Client: The target is the ribonuclease P protein component from Bacteroidales: MAYPWRVVWSVNPHRPEVAQFLISVPKKRLRHAVDRVQMRRRCREAYRLSRHLLPSPCPGIDIAFIYVADAVTPYPKTLRAMTKMLSSISQAVLPR

The starting antibody, numbered sequentially along each chain, is: VH: EVQLVQSGAEVKKPGESLKISCKGSGYTFTNYAMHWVRQAPGQRLEWMGSINTLDGKPAYNQKFKDRFVFSLDTSVSTAYLQISSLKAEDTAVYYCARHHFLFLDYWGQGTTVTVSS VL: DIQMTQSPSSVSASVGDRVTITCSASQGIGKYLNWYQQKPGKAPKLLIYHASSLQSGVPSRFSGSGSGTDFTLTISSLQPEDFATYYCQYQSRSSYTFGGGTKLEIK

Predicted starting complex, target first:
């Protein structure tokens, strides 16, 4: 958990050179489509600024970033959350 | 430039304790885990364990669950290895190494520990 | 646990030679294998990660290959600075496992 986001991820040995991600901003969290688009855009930008925390090329992983706040939140919160989420992935022990 | 700088060589007697420091610079310390690896004279590299720098939780190789303690001071970007009740077989070079996902990308210069009567 | 076996344990070669060092895993490990170089009295240095990805700043004469159980490190034309000990490494379960090393010496 890294409010206003949470992350779910797993290794994908069938994609050996890329980390791939999706962004979920549920309607139950943000009712207006413009707000959901804004938060997805902020998440993508935060990822771009933080992706050095993963190697390039990266062993294959699939990542889901999931919005958990009930309102639009300031961009600095998303950037701090992204840093925390990617640092957690970077420090994780490879599951069996 | 990423650097890991370790404390200096130690000469100790059996039964004594020591604490090795490893200071990271040129990066955000809490973004990468820290590992400890030892190498006895003429021997292979031996993984001792790691410490997660976000939550401070160590993970030890079962061989090193006794007498070896990993700790952090994130305020000075430093990892520590404490060894108690030193034995002659603890004579080795001890390295810290930075974890980047699945590999150890930067290493400290090593700390030579000699334990002798 | 997964055992890592390196061969040969040592090799003598001349500057300009092509050298191949192997690493075998007791079980399939995909491409989760790394190579390190260690010169006498110095810390190890990461050369290759994920079987074949070259670490930044490592000369292109170094290459890695393999998947599953059998991996190779190749130096296409030896240079004087390449005489060192080479280790393969894999993360096993909740620990990191190093191979026994291959010492590369001047002939």
């Amino acid at each position: 958990m890294a409010y206003p986001w949470r992350v779910v991820w797993s290794v994908n040995p069938h994609r050996p050179e890329v980390a791939q991600f999706l962004i979920s901003v549920p309607k139950k969290r943000l009712r207006h489509a413009v707000d959901r688009v804004q938060m997805r855009r902020r998440c993508r930008e935060a990822y771009r600024l933080s992706r050095h925390l993963l190697p390039s090329p990266c062993p294959g992983i699939d990542i889901a970033f999931i919005y958990v706040a009930d309102a639009v939140t300031p961009y600095p919160k998303t950037l701090r959350a992204m840093t925390k989420m990617l640092s957690s992935i970077s420090q994780a022990v490879l599951p069996r | 430039e990423v650097q890991l700088v370790q404390s200096g060589a130690e000469v100790k007697k059996p039964g004594e304790s020591l604490k090795i420091s490893c200071k990271g610079s040129g990066y955000t310390f809490t973004n990468y885990a820290m590992h400890w690896v030892r190498q006895a004279p003429g021997q292979r590299l031996e993984w001792m364990g790691s410490i997660n720098t976000l939550d401070g939780k160590p993970a030890y190789n079962q061989k090193f669950k006794d007498r070896f303690v990993f700790s952090l001071d994130t305020s000075v970007s430093t990892a520590y290895l404490q060894i108690s009740s030193l034995k002659a077989e603890d004579t080795a070079v001890y390295y810290c190494a930075r974890h980047h996902f699945l590999f150890l990308d930067y290493w400290g210069q090593g700390t030579t520990v000699t334990v002798s009567s | 646990d997964i055992q890592m076996t390196q061969s040969p344990s040592s090799v003598s070669a001349s500057v300009g030679d092509r050298v191949t060092i192997t690493c075998s895993a007791s079980q399939g490990i995909g491409k989760y294998l790394n190579w390190y170089q260690q010169k006498p009295g110095k810390a190890p240095k990461l050369l290759i990660y994920h079987a074949s990805s070259l670490q930044s700043g490592v000369p292109s004469r170094f290459s890695g290959s393999g998947s599953g159980t059998d991996f190779t490190l190749t130096i296409s034309s030896l240079q004087p600075e390449d005489f060192a000990t080479y280790y393969c490494q894999y993360q096993s379960r909740s620990s990191y496992t190093f191979g026994g090393g291959t010492k590369l010496e001047i002939k």

Consultant: Every structure and every effect on binding here comes from computation, not experiment.

Client: The first trial pairs heavy-chain Y32S with light-chain Y49Q. Tyr32 touches target Leu53, while framework Tyr49 lies against target Pro55 and Pro57 and hydrogen-bonds to the Ser56 and Pro57 backbone. What happens?

Consultant: The variant is far less likely to bind, by the model, and has no reliable placement on the target. Losing aromatic cover over leucine and proline may be costly, though either edit could be responsible. The starting design remains our template, the best so far.

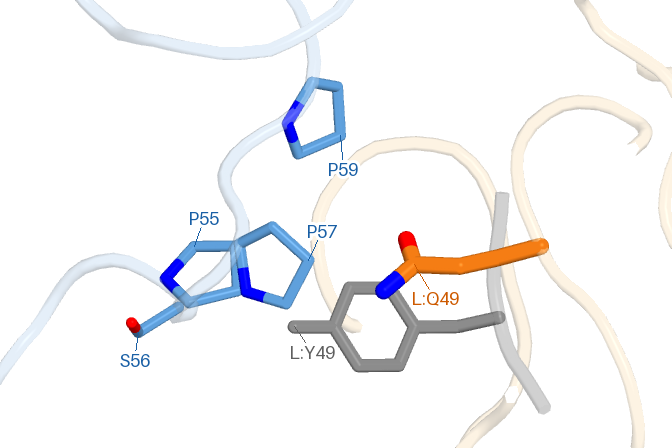
Light-chain Y49Q near target Pro55, Ser56 and Pro57, with the old side chain gray, the new one orange and target residues blue. The close-ups each come from a single predicted structure, whose polar contacts are dashed; the text follows the consensus of the predictions, so the two can differ.

Client: What about heavy-chain M34I/H99F/H100K? Met34 has no steady target contact. In CDR-H3, His99 touches target Gln91, and His100 meets target Leu54 and Pro55 while hydrogen-bonding to the Leu53 backbone.

Consultant: The modelled interface improves, and all three edits enter the template. Phe99 covers target Ser90 and Gln91. Lys100 keeps the Leu54 and Pro55 contacts but bonds to the target's His52 backbone, plausibly through its longer reach. Ile34 stays out of contact. No single edit can take the credit.

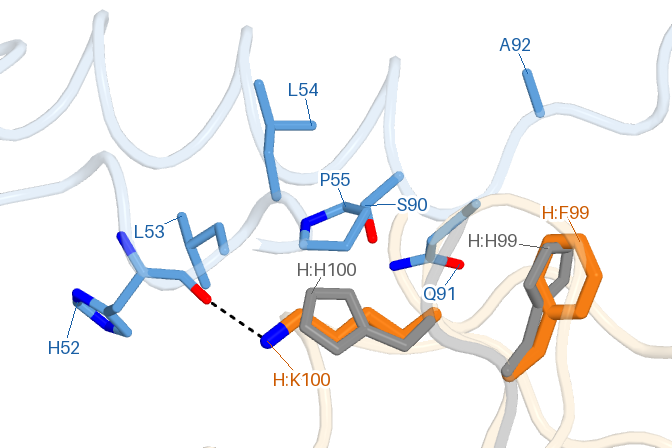
Heavy-chain H99F/H100K with target His52, Leu54, Pro55, Ser90 and Gln91.

Client: Next comes heavy-chain S50R with light-chain Y49L. Ser50 has no regular target partner; Tyr49 contacts target Pro55 and the Ser56 backbone.

Consultant: This is a much poorer predicted binder, with no dependable bound structure. Leucine cannot make tyrosine's hydrogen bond, and arginine may crowd a serine-sized space, but both explanations are guesses.

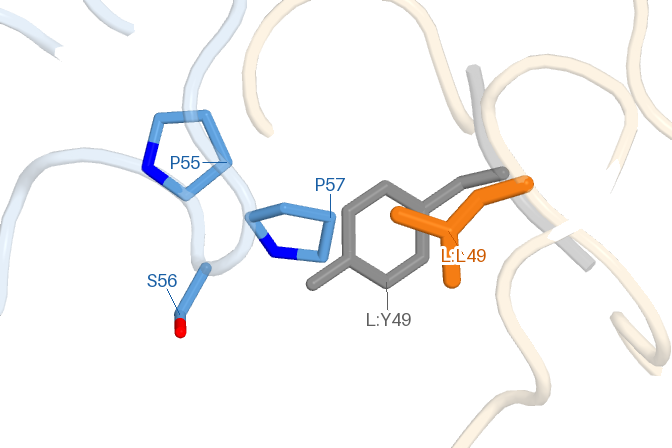
Light-chain Y49L beside target Pro55, Ser56 and Pro57.

Client: And heavy-chain N31T alone? In CDR-H1, Asn31 touches target Leu53, and its backbone bonds to target Ser87.

Consultant: By the model, binding becomes less likely. Thr31 keeps both interactions and adds a backbone bond to target Gln91, while heavy-chain Phe101 loses target Cys58. The local contacts don't explain the decline. Asn31 stays.

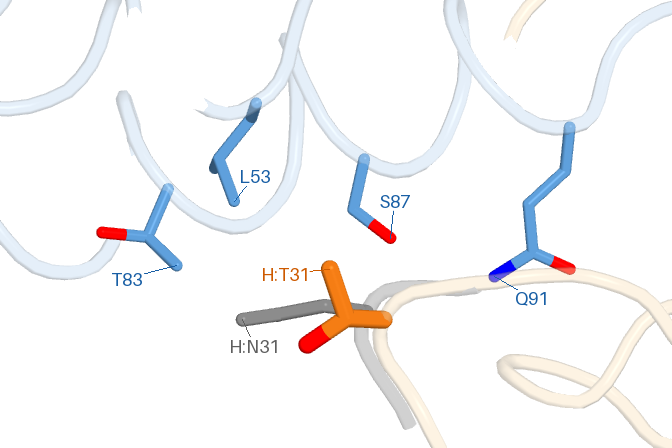
Heavy-chain N31T with target Leu53, Ser87 and Gln91.

Client: Heavy-chain F101Y adds a hydroxyl. Phe101 sits among target Trp9, Pro55, Cys58, Pro59, Ile61 and Ile89, with its backbone bonded to target Ser90. How does that fare?

Consultant: The modelled interface deteriorates sharply. Tyr101 touches target Pro55, Cys58, Pro59 and Val93, but loses Trp9, Ile61, Ile89 and the Ser90 bonds. Neighboring Lys100 also loses its hydrogen bond. This hydrophobic pocket probably has neither room nor a partner for the hydroxyl.

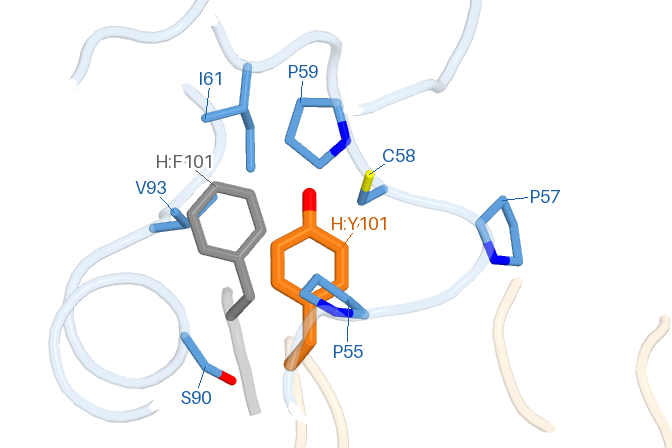
Heavy-chain F101Y among target Pro55, Cys58, Pro59, Ile61, Ser90 and Val93.

Client: What of heavy-chain L102I, next door? Leu102 rests against target Leu94.

Consultant: It gives a better predicted binder and becomes the template. Ile102 touches both Leu94 and Pro59 of the target, and heavy-chain Phe101 now reaches Leu94 too. Branching nearer the backbone may fit this nonpolar patch more closely.

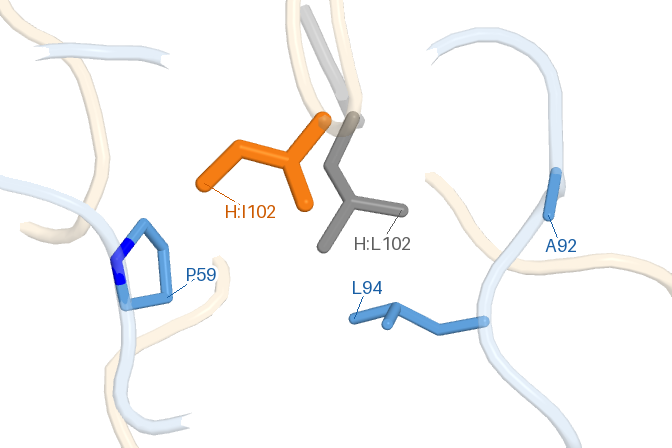
Heavy-chain L102I with target Pro59 and Leu94.

Client: Now take heavy-chain K100W with light-chain S92V/R93M. Lys100 bonds to the target's His52 backbone and contacts Leu54 and Pro55. In CDR-L3, Ser92 grazes target Leu94, and Arg93 bonds to it backbone to backbone.

Consultant: That combination is less likely to bind, by the model. Trp100 bonds to target Leu53 instead, Val92 meets target Arg96, and Met93 keeps its bond while adding target Pro95 and Arg96. However, light-chain Tyr49 loses target Pro55 and Ser56, so the added bulk may unsettle existing contacts.

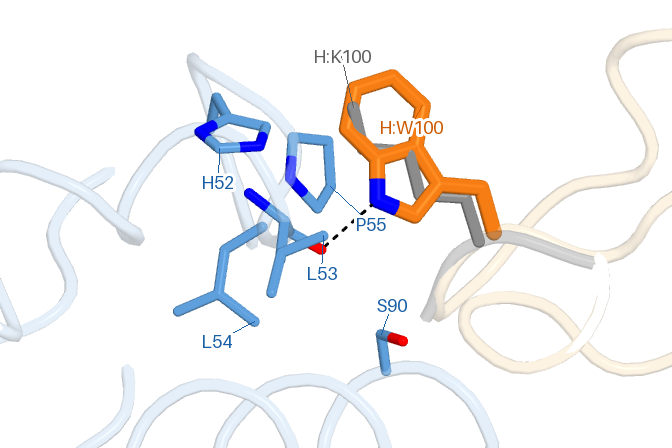
Heavy-chain K100W near target His52, Leu53, Leu54 and Pro55.

Client: How about heavy-chain Y32V with light-chain S53I? Tyr32 leans on target Leu53; Ser53, in CDR-L2, only brushes target Glu17 and Pro57.

Consultant: The result is a far poorer predicted binder. Val32 leaves Leu53 and just skims target Ser90 and Gln91. Ile53 meets Pro57, but light-chain Lys31 and His50 lose their salt bridge and hydrogen bond to Glu17. As with serine earlier, a small residue may not replace Tyr32, although neither edit comes alone.

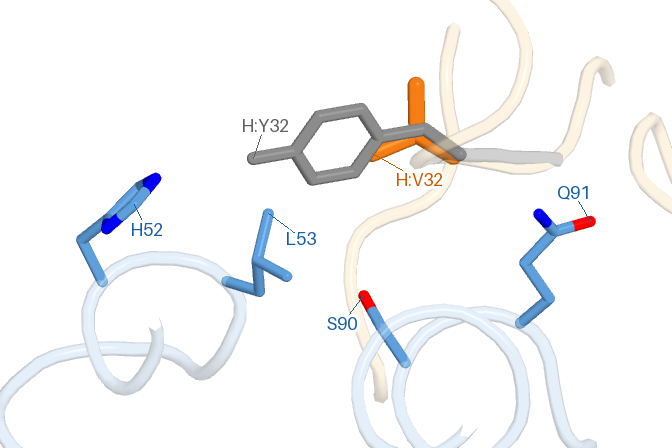
Heavy-chain Y32V with target Leu53, Ser90 and Gln91.

Client: And heavy-chain L54S/F99L? Leu54, in CDR-H2, lies along target Ser87, Ser88 and Gln91, and Phe99 also touches Gln91.

Consultant: Here the modelled interface deteriorates badly. Both smaller side chains keep only a glancing contact with Gln91, which probably leaves this target helix poorly covered.

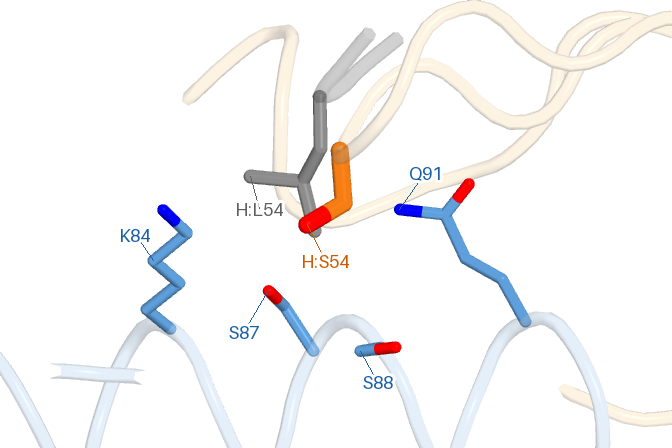
Heavy-chain L54S beside target Ser87, Ser88 and Gln91.

Client: Light-chain Y96I replaces a CDR-L3 tyrosine that grazes target Val93. What follows?

Consultant: The design is about as likely to bind, by the model, so the template stands. Ile96 has no steady target contact, while light-chain Gln91 picks up Val93. The ring apparently contributes little.

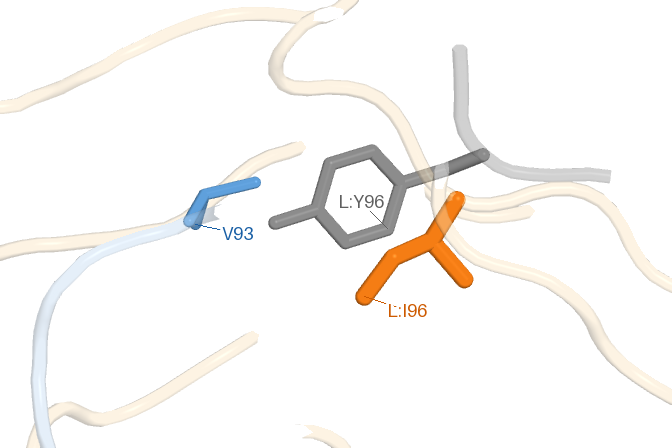
Light-chain Y96I near target Val93.

Client: Consider heavy-chain D55S/I102G with light-chain Y96L. Asp55 has no steady target contact, Ile102 touches target Pro59 and Leu94, and Tyr96 brushes target Val93.

Consultant: The modelled interface is essentially no better or worse, and none of these is kept. Ser55 and Gly102 make no regular contact, but Leu96 settles against Val93 and light-chain Tyr32 reaches target Val11 and Pro59. Those gains may offset the missing isoleucine.

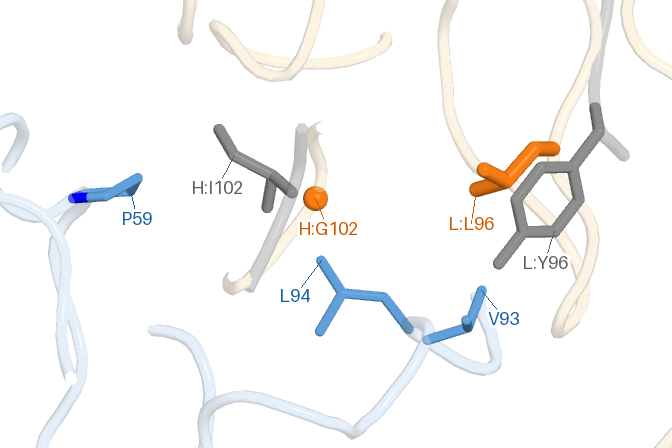
Heavy-chain I102G and light-chain Y96L with target Pro59, Val93 and Leu94.

Client: What does heavy-chain L54F with light-chain Y96R do? Leu54 covers target Ser87, Ser88 and Gln91; Tyr96 is at the edge of target Val93.

Consultant: By the model, it is much less likely to bind. The antibody shifts, with Phe54 on target Lys84 and Ser88 and the new arginine skimming target Leu94. Heavy-chain Lys100 loses target His52 and Leu54. Extra bulk on the helix, or a charge beside nonpolar residues, could drive the movement.

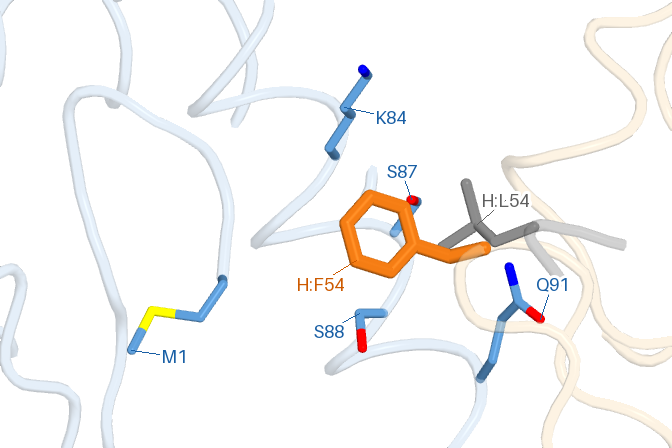
Heavy-chain L54F with target Lys84, Ser87, Ser88 and Gln91.

Client: And heavy-chain F101L? Phe101 occupies the target pocket around Trp9, Cys58, Pro59, Ile61 and Ile89, also touching Pro55, Ser90 and Leu94.

Consultant: That makes a poorer predicted binder. Leu101 retains Pro55, Ile89, Leu94 and the Ser90 backbone bond, but misses Trp9, Cys58, Pro59 and Ile61. Being hydrophobic seems insufficient without the size to fill the pocket.

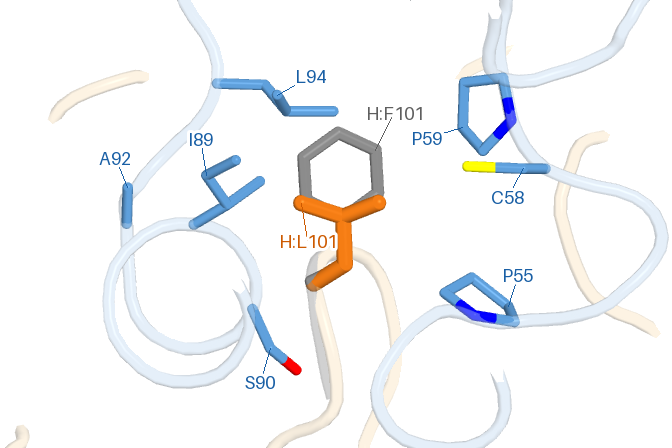
Heavy-chain F101L among target Pro55, Cys58, Pro59, Ile89 and Leu94.

Client: Next is heavy-chain F99Y with light-chain Y49K/Y96V. Phe99 touches target Gln91, Tyr49 holds target Pro55 and the Ser56 and Pro57 backbone, and Tyr96 grazes target Val93.

Consultant: The modelled interface deteriorates. Tyr99 adds target Ser90 and Ala92, including a bond to the Ala92 backbone, but Lys49 merely brushes Ser56 and Val96 has no steady contact. Since isoleucine at light-chain 96 is neutral, losing Tyr49 is a plausible cause.

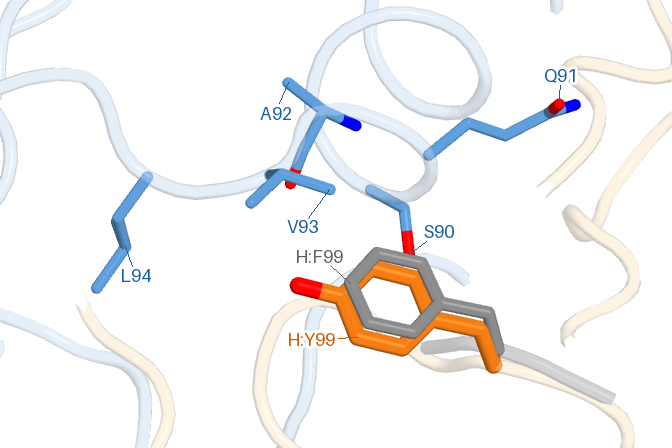
Heavy-chain F99Y with target Ser90, Gln91 and Ala92.

Client: What about light-chain S92F/Y96L? Ser92 and Tyr96 make only faint contact with target Leu94 and Val93, respectively.

Consultant: This design is more likely to bind, by the model, and takes over as the template. Leu96 rests on Val93, while Phe92 only grazes target Arg96. Light-chain Gln91 and Ser94 now bond to the target's Leu94 backbone, replacing the bond from light-chain Arg93. The loop may be better seated, but neither edit is isolated.

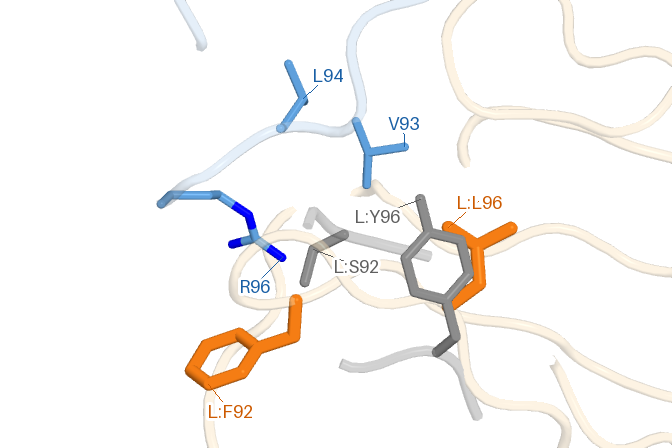
Light-chain S92F/Y96L with target Val93, Leu94 and Arg96.

Client: How does heavy-chain N31D/K100A fare? Asn31 touches target Leu53 and bonds to Ser87. Lys100 lies along target Leu53, Leu54 and Pro55 and bonds to the His52 backbone.

Consultant: It is a much poorer predicted binder, and its position on the target is uncertain. Alanine lacks lysine's reach and hydrogen-bonding group, while aspartate puts a charge beside Leu53. Either could matter.

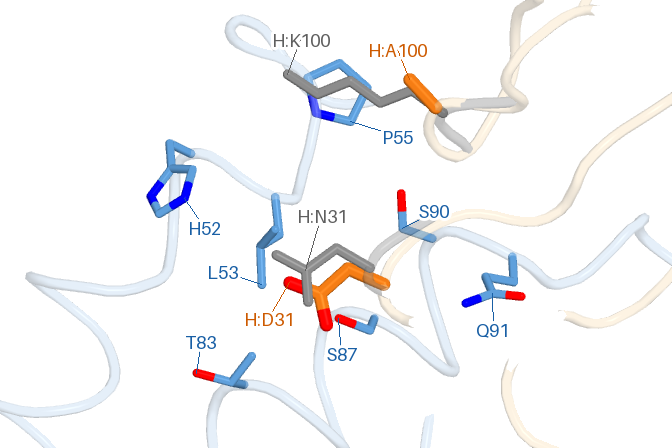
Heavy-chain N31D/K100A laid onto the template's pose, near target His52, Leu53, Pro55 and Ser87.

Client: And heavy-chain F99W/F101N? Phe99 contacts target Gln91 and Val93, and Phe101 fills the target's hydrophobic pocket.

Consultant: Binding is less likely, by the model. Trp99 keeps its contacts and bonds to the target's Ser90 and Ala92 backbone. Asn101 retains the Ser90 bonds but otherwise touches only target Pro55. The added hydrogen bonds probably cannot make up for a vacated pocket.

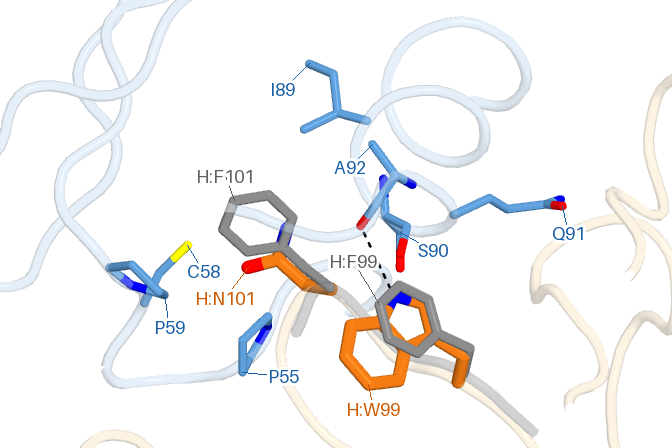
Heavy-chain F99W/F101N with target Pro55, Ile89, Ser90, Gln91 and Ala92.

Client: What happens with light-chain Y49M/Q91R? Tyr49 holds the target's Pro55 to Pro57 stretch. Gln91 touches target Val93 and Leu94 and bonds to the Leu94 backbone.

Consultant: The modelled interface deteriorates greatly. Met49 just skims target Ser56. Arg91 bonds to the Val93 backbone and touches target Leu94 and Pro95, while heavy-chain Phe99 loses target Gln91 and Val93. Lost tyrosine contacts and displacement by the longer arginine may both contribute.

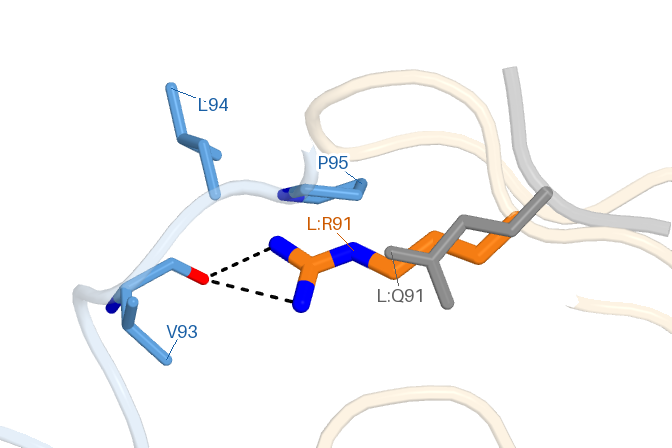
Light-chain Q91R with target Val93, Leu94 and Pro95, the old binder laid onto the new pose.

Client: Which design is best overall?

Consultant: The one with heavy-chain M34I/H99F/H100K/L102I and light-chain S92F/Y96L. It is a far better predicted binder than the start, with a confidently modelled interface: VH: EVQLVQSGAEVKKPGESLKISCKGSGYTFTNYAIHWVRQAPGQRLEWMGSINTLDGKPAYNQKFKDRFVFSLDTSVSTAYLQISSLKAEDTAVYYCARFKFIFLDYWGQGTTVTVSS VL: DIQMTQSPSSVSASVGDRVTITCSASQGIGKYLNWYQQKPGKAPKLLIYHASSLQSGVPSRFSGSGSGTDFTLTISSLQPEDFATYYCQYQFRSSLTFGGGTKLEIK

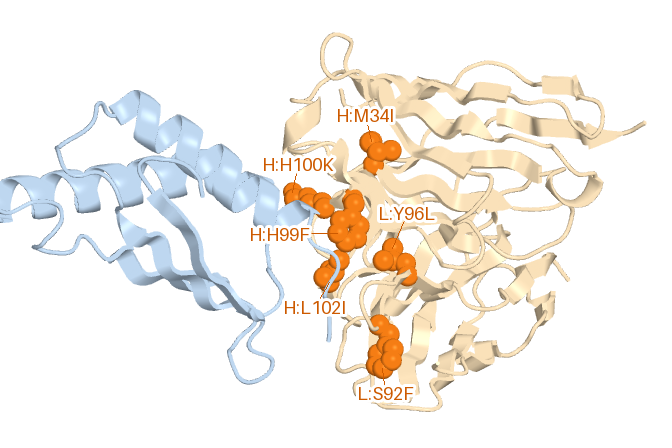
The final complex, with the target pale blue, the binder pale orange and side chains that differ from the start as orange spheres.

Client: So what does this target want from a binder?

Consultant: The predictions most clearly favor phenylalanine at heavy-chain 101, filling the pocket around target Trp9, Pro59, Ile61 and Ile89. Leucine and tyrosine each do worse there. Nearby they favor heavy-chain Ile102 over leucine, and Asn31 over threonine.

Evidence from combined edits is less certain. It favors heavy-chain Lys100 reaching the target's His52 backbone, Phe99 and Leu54 covering target Gln91, and Tyr32 on target Leu53. On the light chain, it favors Tyr49, offering a ring and a hydroxyl to the target's proline-rich loop, Leu96 against target Val93, alongside Phe92, and Gln91 bonding to the target's Leu94 backbone.

The predictions argue against shrinking those contacting aromatic residues, putting arginine at light-chain 91 or 96, or trading close hydrophobic fit for extra hydrogen bonds.